# Redesigning a nanobody against the ribonuclease P protein component

The target, ribonuclease P protein component: MQKRHRLGSQKRISQIHRQGQSAANGLLVVRLLPNDLDHNRYCFVVGKRVGKAVVRNKVKRRLRDAVRNADTAPGWDTIFIARRGAGEADFNRLRMATQNLMRRTPLGGPGDVSSQKPAHLDGTA

The starting nanobody: QLQLVESGGGLVQAGGSMRLSCAASRNDGIYAIGWHRQAPGKQRELVAKILGSYIYYADSVKGRFTISRDNTKNTVYLQMNSLKVEDTAVYYCAAIEYRLRKMYWGQGTQVTVSS

Folding the sequences together gives this model.
């Protein structure tokens, strides 16, 4: 994944965890916040609960591939978090799980932008 | 191709209010639209942005600024309340077109907050 699409700042990653919109399915959790860029940035978290290092590296590579090949709406900083079952999922299951979360979040593209209502300013506590 | 025209800037006393407007030449294909600002000697920073149904505010303006959109007029507003001298800057409207993933900028409007 190109350098400009990587989330590197620990401060930003922490902000996304605290304030980001969230969605989840059986294999993945996603959290995201808007950024000030014309493109997306990503962080992929694959913890020890997923498996040993070889399995974790394989899952991370597959998630990067699934995201790189997807058509996503720009302007988001996103964290993908692998859940325990991701280590046993084949690539097609991981890709479908990724696409499911993209459709359920702003990454899946805009709705009718001309008729959209503003989101609540600060409803999260 | 996409033109953004800001209006509403000027001089205001600290504690006052001001509303900026950004008229877009079209509405189709705009994924995100919002406001950036650049104070003298500082880098341009994001102030507020509408992305689909989501709204973002910088921490420095939360609770004081409100962004809104009137789709029938292709116009985005920034209502700025409880203004501080630190809010003095050139305010730019910016939009992201979805298909081309291209960012468009207005020419900016000066906001000056006097003590």
């Amino acid at each position: 994944m190109q350098k400009r699409h990587r989330l590197g700042s620990q401060k930003r990653i922490s902000q996304i965890h605290r304030q980001g919109q969230s969605a989840a399915n059986g294999l993945l959790v996603v959290r995201l916040l808007p950024n000030d860029l014309d493109h997306n940035r990503y962080c992929f978290v694959v913890g020890k609960r997923v498996g040993k290092a070889v399995v974790r590296n394989k899952v991370k590579r597959r998630l990067r591939d699934a995201v790189r090949n997807a058509d996503t709406a720009p302007g988001w900083d996103t964290i993908f978090i692998a859940r325990r079952g991701a280590g046993e999922a084949d690539f097609n299951r991981l890709r479908m799980a990724t696409q499911n979360l993209m459709r359920r979040t702003p990454l899946g593209g805009p709705g009718d932008v001309s008729s959209q209502k503003p989101a609540h300013l600060d409803g999260t506590a | 191709q996409l033109q953004l025209v800001e209006s509403g800037g000027g001089l205001v006393q600290a504690g006052g209010s001001m509303r900026l407007s950004c008229a877009a030449s079209r509405n189709d294909g705009i994924y995100a639209i919002g406001w950036h600002r650049q104070a003298p000697g500082k880098q341009r920073e994001l102030v507020a942005k509408i992305l689909g149904s989501y709204i973002y505010y910088a921490d420095s303006v939360k609770g004081r600024f409100t962004i809104s959109r009137d789709n029938t007029k292709n116009t985005v507003y920034l209502q700025m309340n409880s203004l501080k001298v630190e809010d003095t800057a050139v305010y730019y409207c910016a939009a992201i077109e979805y298909r081309l993933r291209k960012m468009y900028w207005g020419q900016g409007t000066q906001v000056t907050v006097s003590s």

The target site includes strand residues Leu33, Pro34 and Trp76, loops spanning Asn35 to Asp38 and Asp71 to Gly75, and a proline-rich stretch from Pro106 onward. Polar Gln15, Arg18, Gln19 and Gln21 also belong to it.

Numbering runs sequentially along each chain and follows no antibody scheme. All structures and effects on binding are computed estimates, untested by experiment. Each round alters the template, meaning the best design so far. The first template is the starting nanobody, which has no reliably modelled position on the target.

## Round 1: Tyr54 to Ile, Tyr98 to Trp

What follows from removing a ring in CDR2 and enlarging one in CDR3?

Prediction: The ranking is essentially unchanged, and the template stays. Neither design docks convincingly, so contacts offer no explanation.

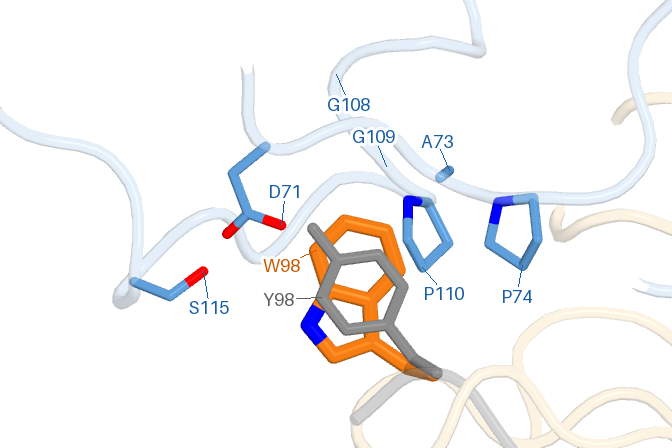
Tyr98 to Trp, with the old side chain gray, the new one orange, and target residues including Ala73, Pro74 and Pro110 blue. Only one of the repeated predictions is pictured each time, with dashes for its possible hydrogen bonds; the text goes by what most predictions agree on, which may be fewer bonds.

## Round 2: Tyr56 to Asn, Tyr98 to Phe

How does the design fare with a small amide at 56 and no hydroxyl at 98?

Prediction: It ranks worse and is dropped. With no dependable placement before or after, the cause is unclear.

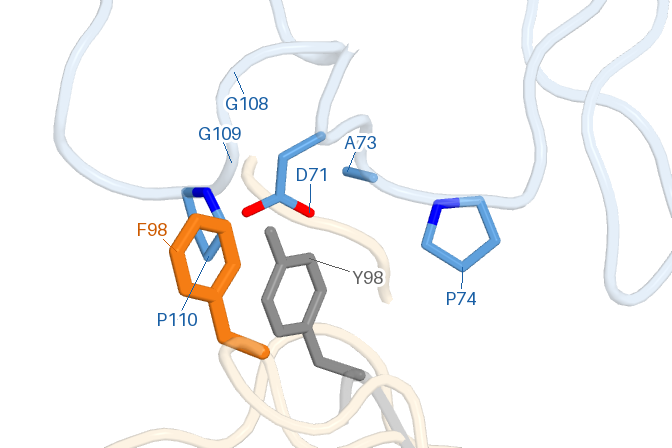
Tyr98 to Phe beside target Ala73, Pro74 and Pro110.

## Round 3: Ser53 to Asp, Ile96 to Leu

What happens when CDR2 gains an acid and a CDR3 side chain moves its branch point?

Prediction: The pair is expected to enhance affinity greatly, and the variant becomes the template. A well-defined complex emerges, with Leu96 resting against target Asp38 and Pro74. Asp53 makes no lasting contact, which suggests that leucine's shape matters more, though the two effects are not separated.

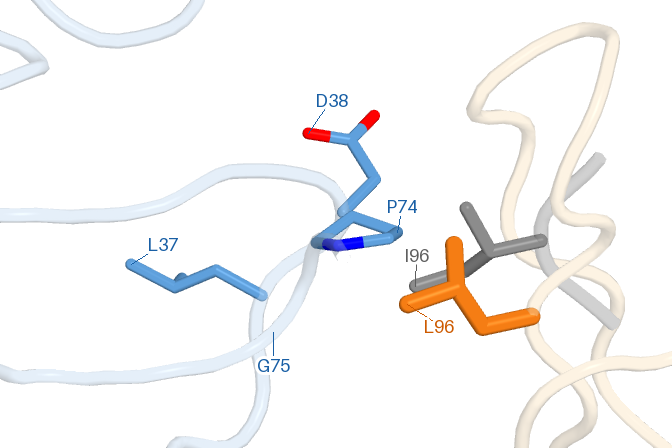
Ile96 to Leu among target Leu37, Asp38, Pro74 and Gly75.

## Round 4: Leu96 to Ile, Glu97 to His

What if isoleucine returns, with histidine next door?

Prediction: The predicted effect is negative. The binder shifts, and Ile96 retains target Pro74 but loses Asp38. Neither residue at 97 steadily touches the target. Branching close to the backbone may fit less well at 96, although histidine could act indirectly.

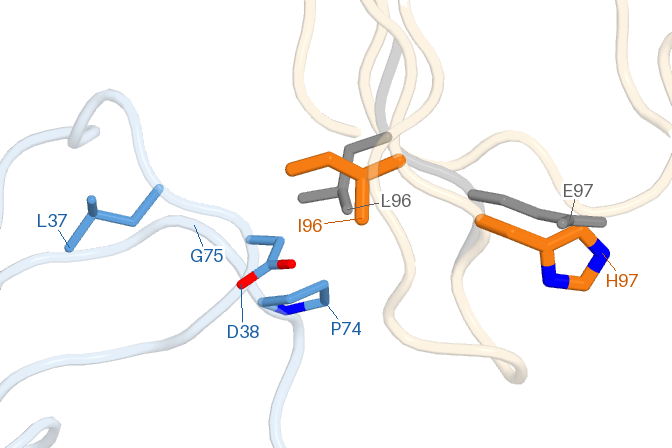
Leu96 to Ile and Glu97 to His, with target Asp38 and Pro74.

## Round 5: Gly52 to Asp, Leu96 to Ile

How does the same reversal fare alongside a new acid in CDR2?

Prediction: It ranks far worse. The defined complex is lost, and with it Leu96's packing against target Asp38 and Pro74. Gly52 has no steady target partner, but aspartate might crowd or strain its loop.

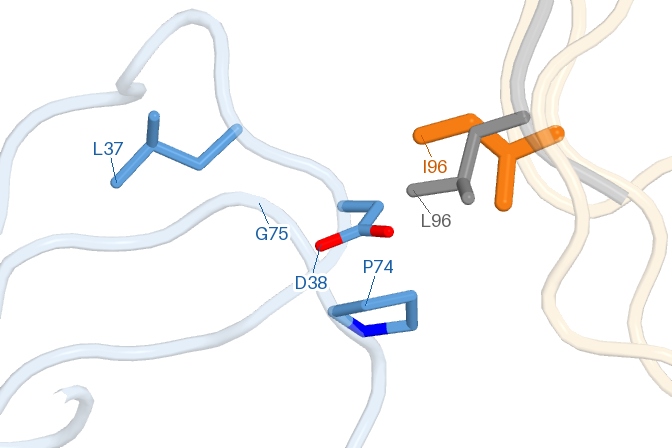
Leu96 to Ile near target Leu37, Asp38, Pro74 and Gly75.

## Round 6: Arg101 to Leu

What does trading this CDR3 arginine for a hydrophobic residue do?

Prediction: It is predicted to diminish binding sharply. Arg101 hydrogen-bonds to the backbone of target Thr72 and lies against Pro74, whereas the variant cannot be placed reliably. Leucine's shorter side chain cannot donate that bond, a likely reason.

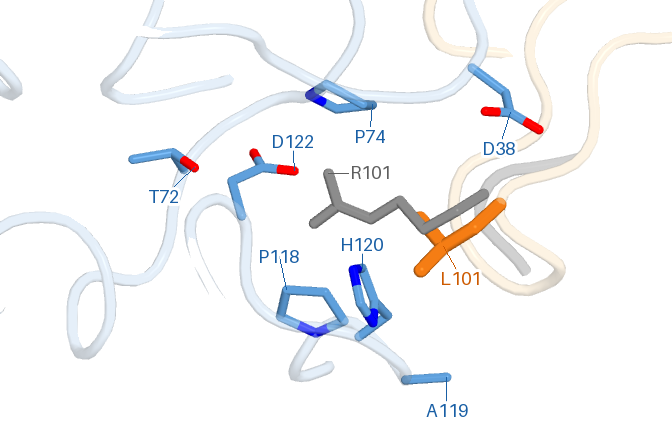
Arg101 to Leu, overlaid on the template's pose near target Thr72 and Pro74.

## Round 7: Tyr54 to Phe, Arg101 to Pro

What about proline at 101, together with removal of the hydroxyl at 54?

Prediction: The variant is far inferior by the score. In the template, Tyr54 leans on target Trp76 and Arg101 bonds to target Thr72, but now no clear arrangement forms. Phenylalanine could preserve the ring contact, so suspicion falls on proline, which lacks a hydrogen-bond donor and constrains the backbone.

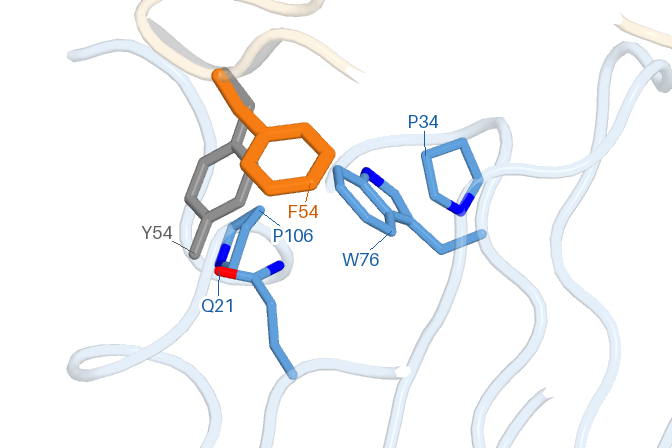
Tyr54 to Phe, overlaid on the template's pose near target Gln21, Trp76 and Pro106.

## Round 8: Tyr31 to His, Arg99 to Thr

What comes of smaller polar side chains in CDR1 and CDR3?

Prediction: The predicted effect is strongly negative, and docking becomes uncertain. The template's Tyr31 contacts target Ala73, Pro74 and Pro110 and hydrogen-bonds to Trp76, while Arg99 has no firm partner. Histidine may be too short to do the tyrosine's work, though threonine could share the blame.

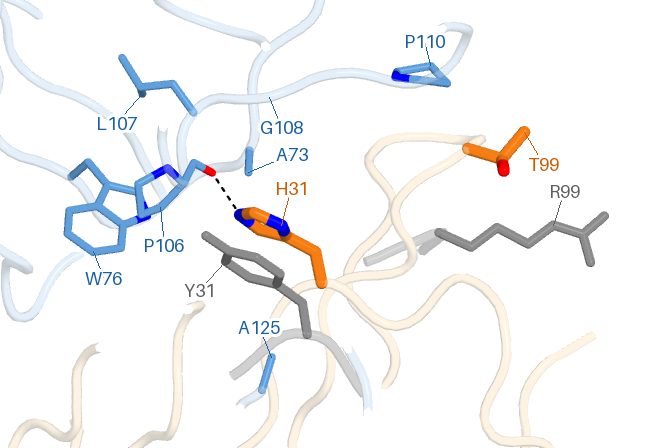
Tyr31 to His and Arg99 to Thr, with target Ala73, Trp76 and Pro110.

## Round 9: Leu96 to Asn

How does a polar residue of similar size compare with leucine?

Prediction: It is expected to reduce affinity. Where leucine packs against target Asp38 and Pro74, asparagine only grazes Leu37, Pro74 and Gly75. The binder moves, and its Lys49 loses a hydrogen bond to the backbone of target Asn35. This spot appears to prefer nonpolar bulk.

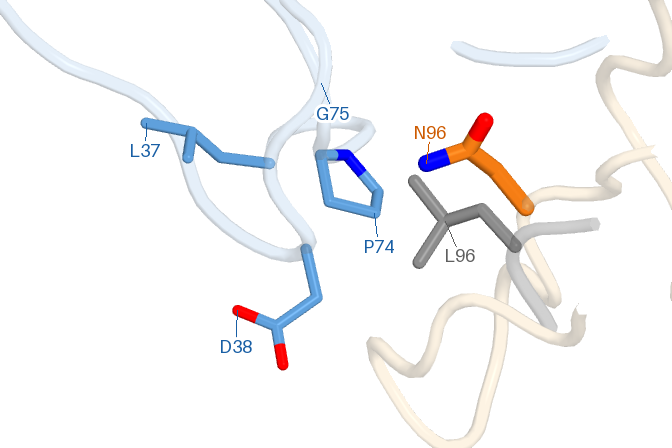
Leu96 to Asn among target Leu37, Asp38, Pro74 and Gly75.

## Round 10: Leu51 to Phe, Tyr56 to Glu

What if CDR2 gains one ring and exchanges another for an acid?

Prediction: The design ranks much worse and has no settled position. The template's Leu51 covers target Pro34 and Trp76, and its Tyr56 covers target Leu33 and Pro34. Extra bulk, a charge against this nonpolar patch, or both could be responsible.

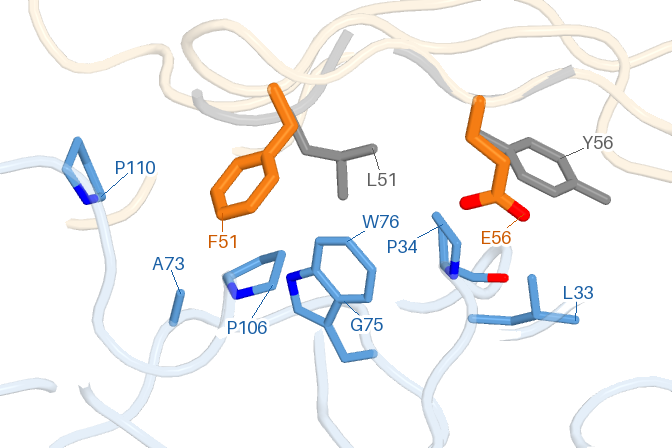
Leu51 to Phe and Tyr56 to Glu, overlaid on the template's pose near target Leu33, Pro34 and Trp76.

## Round 11: Tyr56 to Phe, Tyr98 to Leu

How do purely hydrophobic replacements compare with these tyrosines?

Prediction: They are inferior by the score. Position 56 still meets target Leu33 and Pro34, and 98 still meets target Ala73, Pro74 and Pro110. However, the binder shifts and its Tyr31 loses touch with target Pro74, so the cost may be indirect.

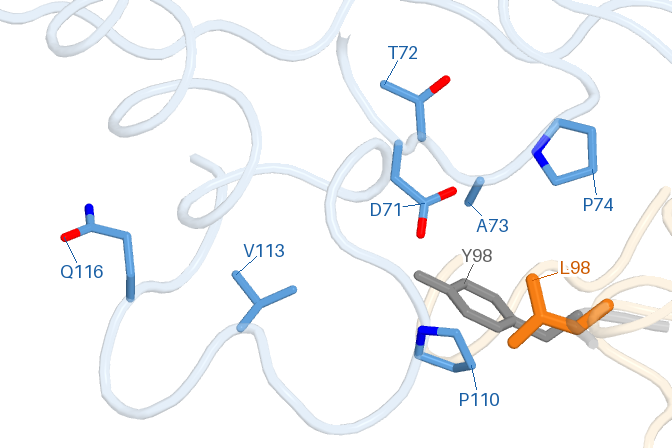
Tyr98 to Leu beside target Ala73, Pro74 and Pro110.

## Round 12: Tyr31 to Phe

What is the effect of deleting this CDR1 hydroxyl?

Prediction: The substitution is expected to reduce affinity greatly, and no trustworthy complex remains. Phenylalanine keeps the ring that meets target Ala73, Pro74 and Pro110 but cannot hydrogen-bond to Trp76. That bond probably helps anchor the binder, and histidine in round 8 may lack the reach to make it.

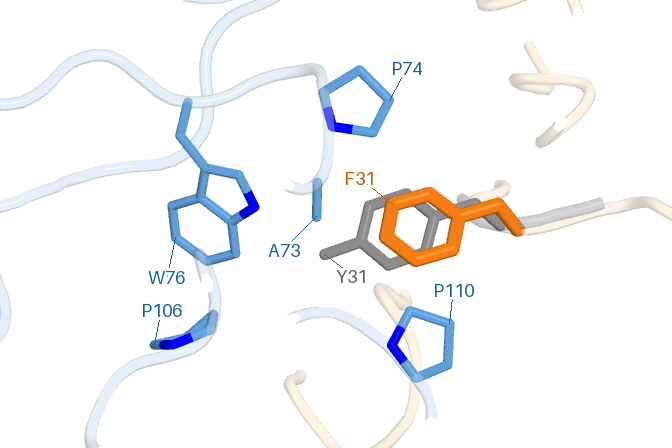
Tyr31 to Phe, overlaid on the template's pose near target Pro74, Trp76 and Pro110.

## Round 13: Ala32 to Gly

What is the effect of deleting the neighboring methyl group?

Prediction: The variant ranks better and becomes the template. Neither residue steadily contacts the target, so direct contacts do not explain the gain. The binder shifts, perhaps because glycine gives the loop around Tyr31 more freedom.

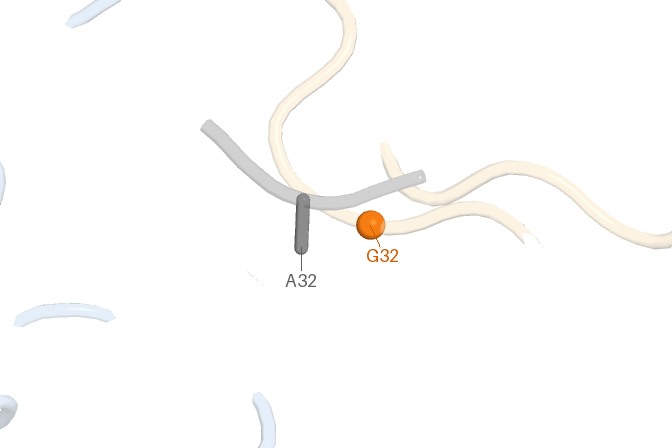
Ala32 to Gly, with no target residue close enough to draw.

## Round 14: Asp53 to Gly, Arg99 to Tyr

What happens when two charged residues give way to neutral ones?

Prediction: The pair is predicted to boost binding and is carried forward. Arg99 only brushes target His120 and Asp122, whereas Tyr99 lies against target Gln116, Lys117, Pro118 and Leu121 and hydrogen-bonds to the Lys117 backbone. Binder Arg26 gains packing and a hydrogen bond with target His120, and binder Asp28 now meets target Pro118.

Position 53 remains without a steady partner. Tyrosine's broad ring and hydroxyl are the likelier source of the gain, though glycine may contribute.

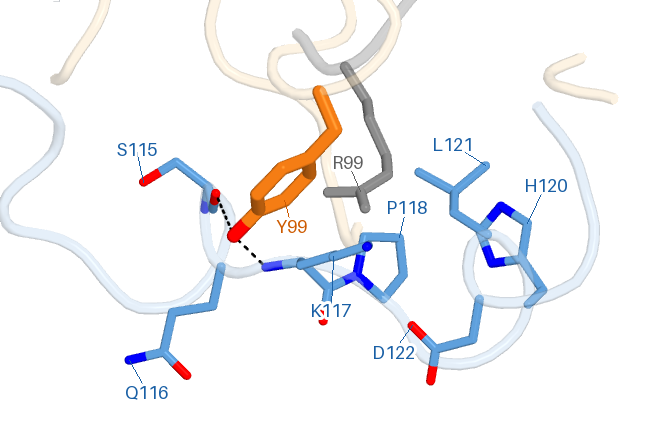
Arg99 to Tyr beside target Gln116, Lys117, Pro118 and Leu121.

## Round 15: Tyr57 to His

How does a smaller, more polar ring fare at this CDR2 position?

Prediction: The predicted effect is about neutral, so the template keeps Tyr57. Neither ring has a lasting target contact. Binder Arg26 loses its hold on target His120, suggesting that this interaction adds little.

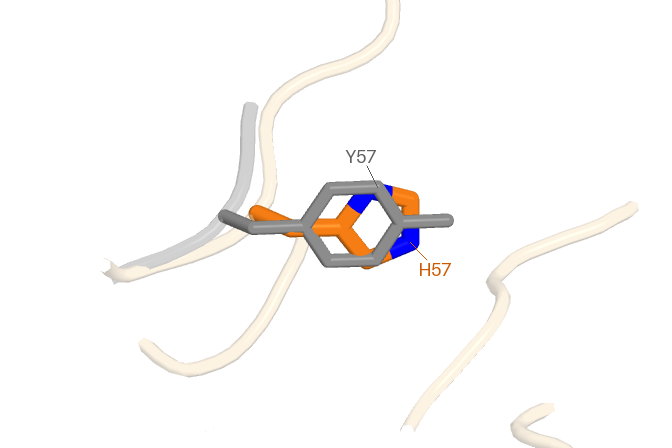
Tyr57 to His, with no target residue near enough to show.

## Round 16: Asp28 to Met, Gly29 to Met

What do adjacent methionines do in CDR1?

Prediction: The variant ranks far worse and no longer docks reliably. In the template, Asp28 rests on target Pro118 and Gly29 just skims it. Long side chains may crowd this spot, or the loop may need glycine's flexibility.

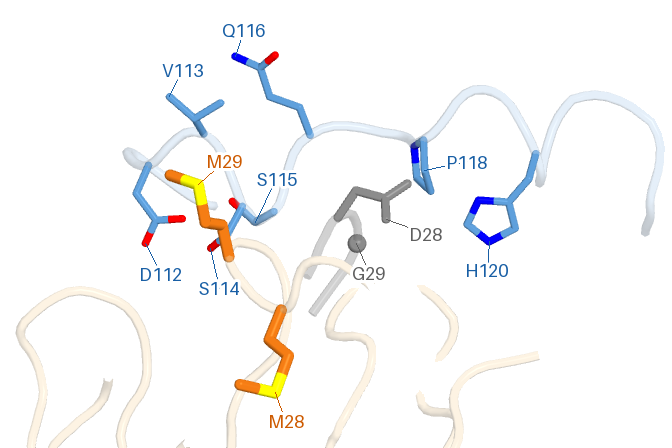
Asp28 to Met and Gly29 to Met, overlaid on the template's pose near target Gln116, Pro118 and His120.

## What the predictions favor

The best design comes from round 14 and ranks far better than the start. It carries Ala32 to Gly, Ser53 to Gly, Ile96 to Leu and Arg99 to Tyr.

Its sequence: QLQLVESGGGLVQAGGSMRLSCAASRNDGIYGIGWHRQAPGKQRELVAKILGGYIYYADSVKGRFTISRDNTKNTVYLQMNSLKVEDTAVYYCAALEYYLRKMYWGQGTQVTVSS

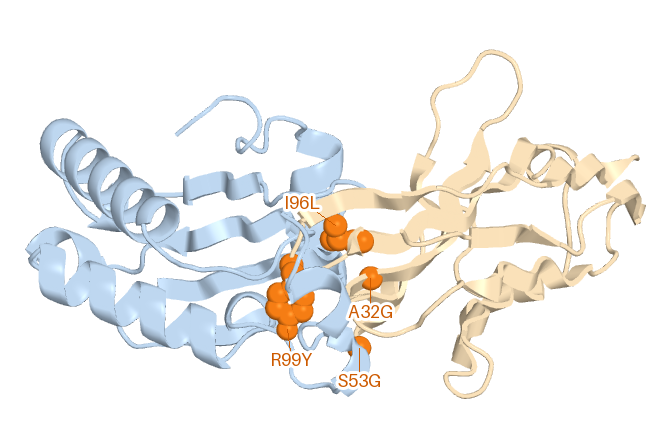
The final complex, with the target pale blue, the binder pale orange, and side chains that differ from the start as orange spheres.

The predictions favor a binder that surrounds target Pro74 with Tyr31, Leu96, Tyr98 and Arg101. Single substitutions give the clearest guidance: a hydroxyl-bearing ring at 31 to reach target Trp76, nonpolar leucine at 96, a long hydrogen-bond donor at 101 for the backbone of target Thr72, and glycine at 32.

Paired substitutions more tentatively support Leu51 and Tyr56 over target Pro34, tyrosine at 98, and Tyr99 along target Gln116 to Leu121. The final model also has hydrogen bonds from Tyr54 to target Gln21, Tyr56 to target Gln15 and Lys49 to target Asn35, plus a salt bridge from Asp59 to target Arg18, none probed alone.

The predictions argue against removing the hydrogen-bonding groups at 31 or 101, putting asparagine at 96, combining extra bulk at 51 with an acid at 56, or enlarging 28 and 29 together. Even on this proline-rich surface, they favor packing supported by well-placed hydrogen bonds over hydrophobicity alone.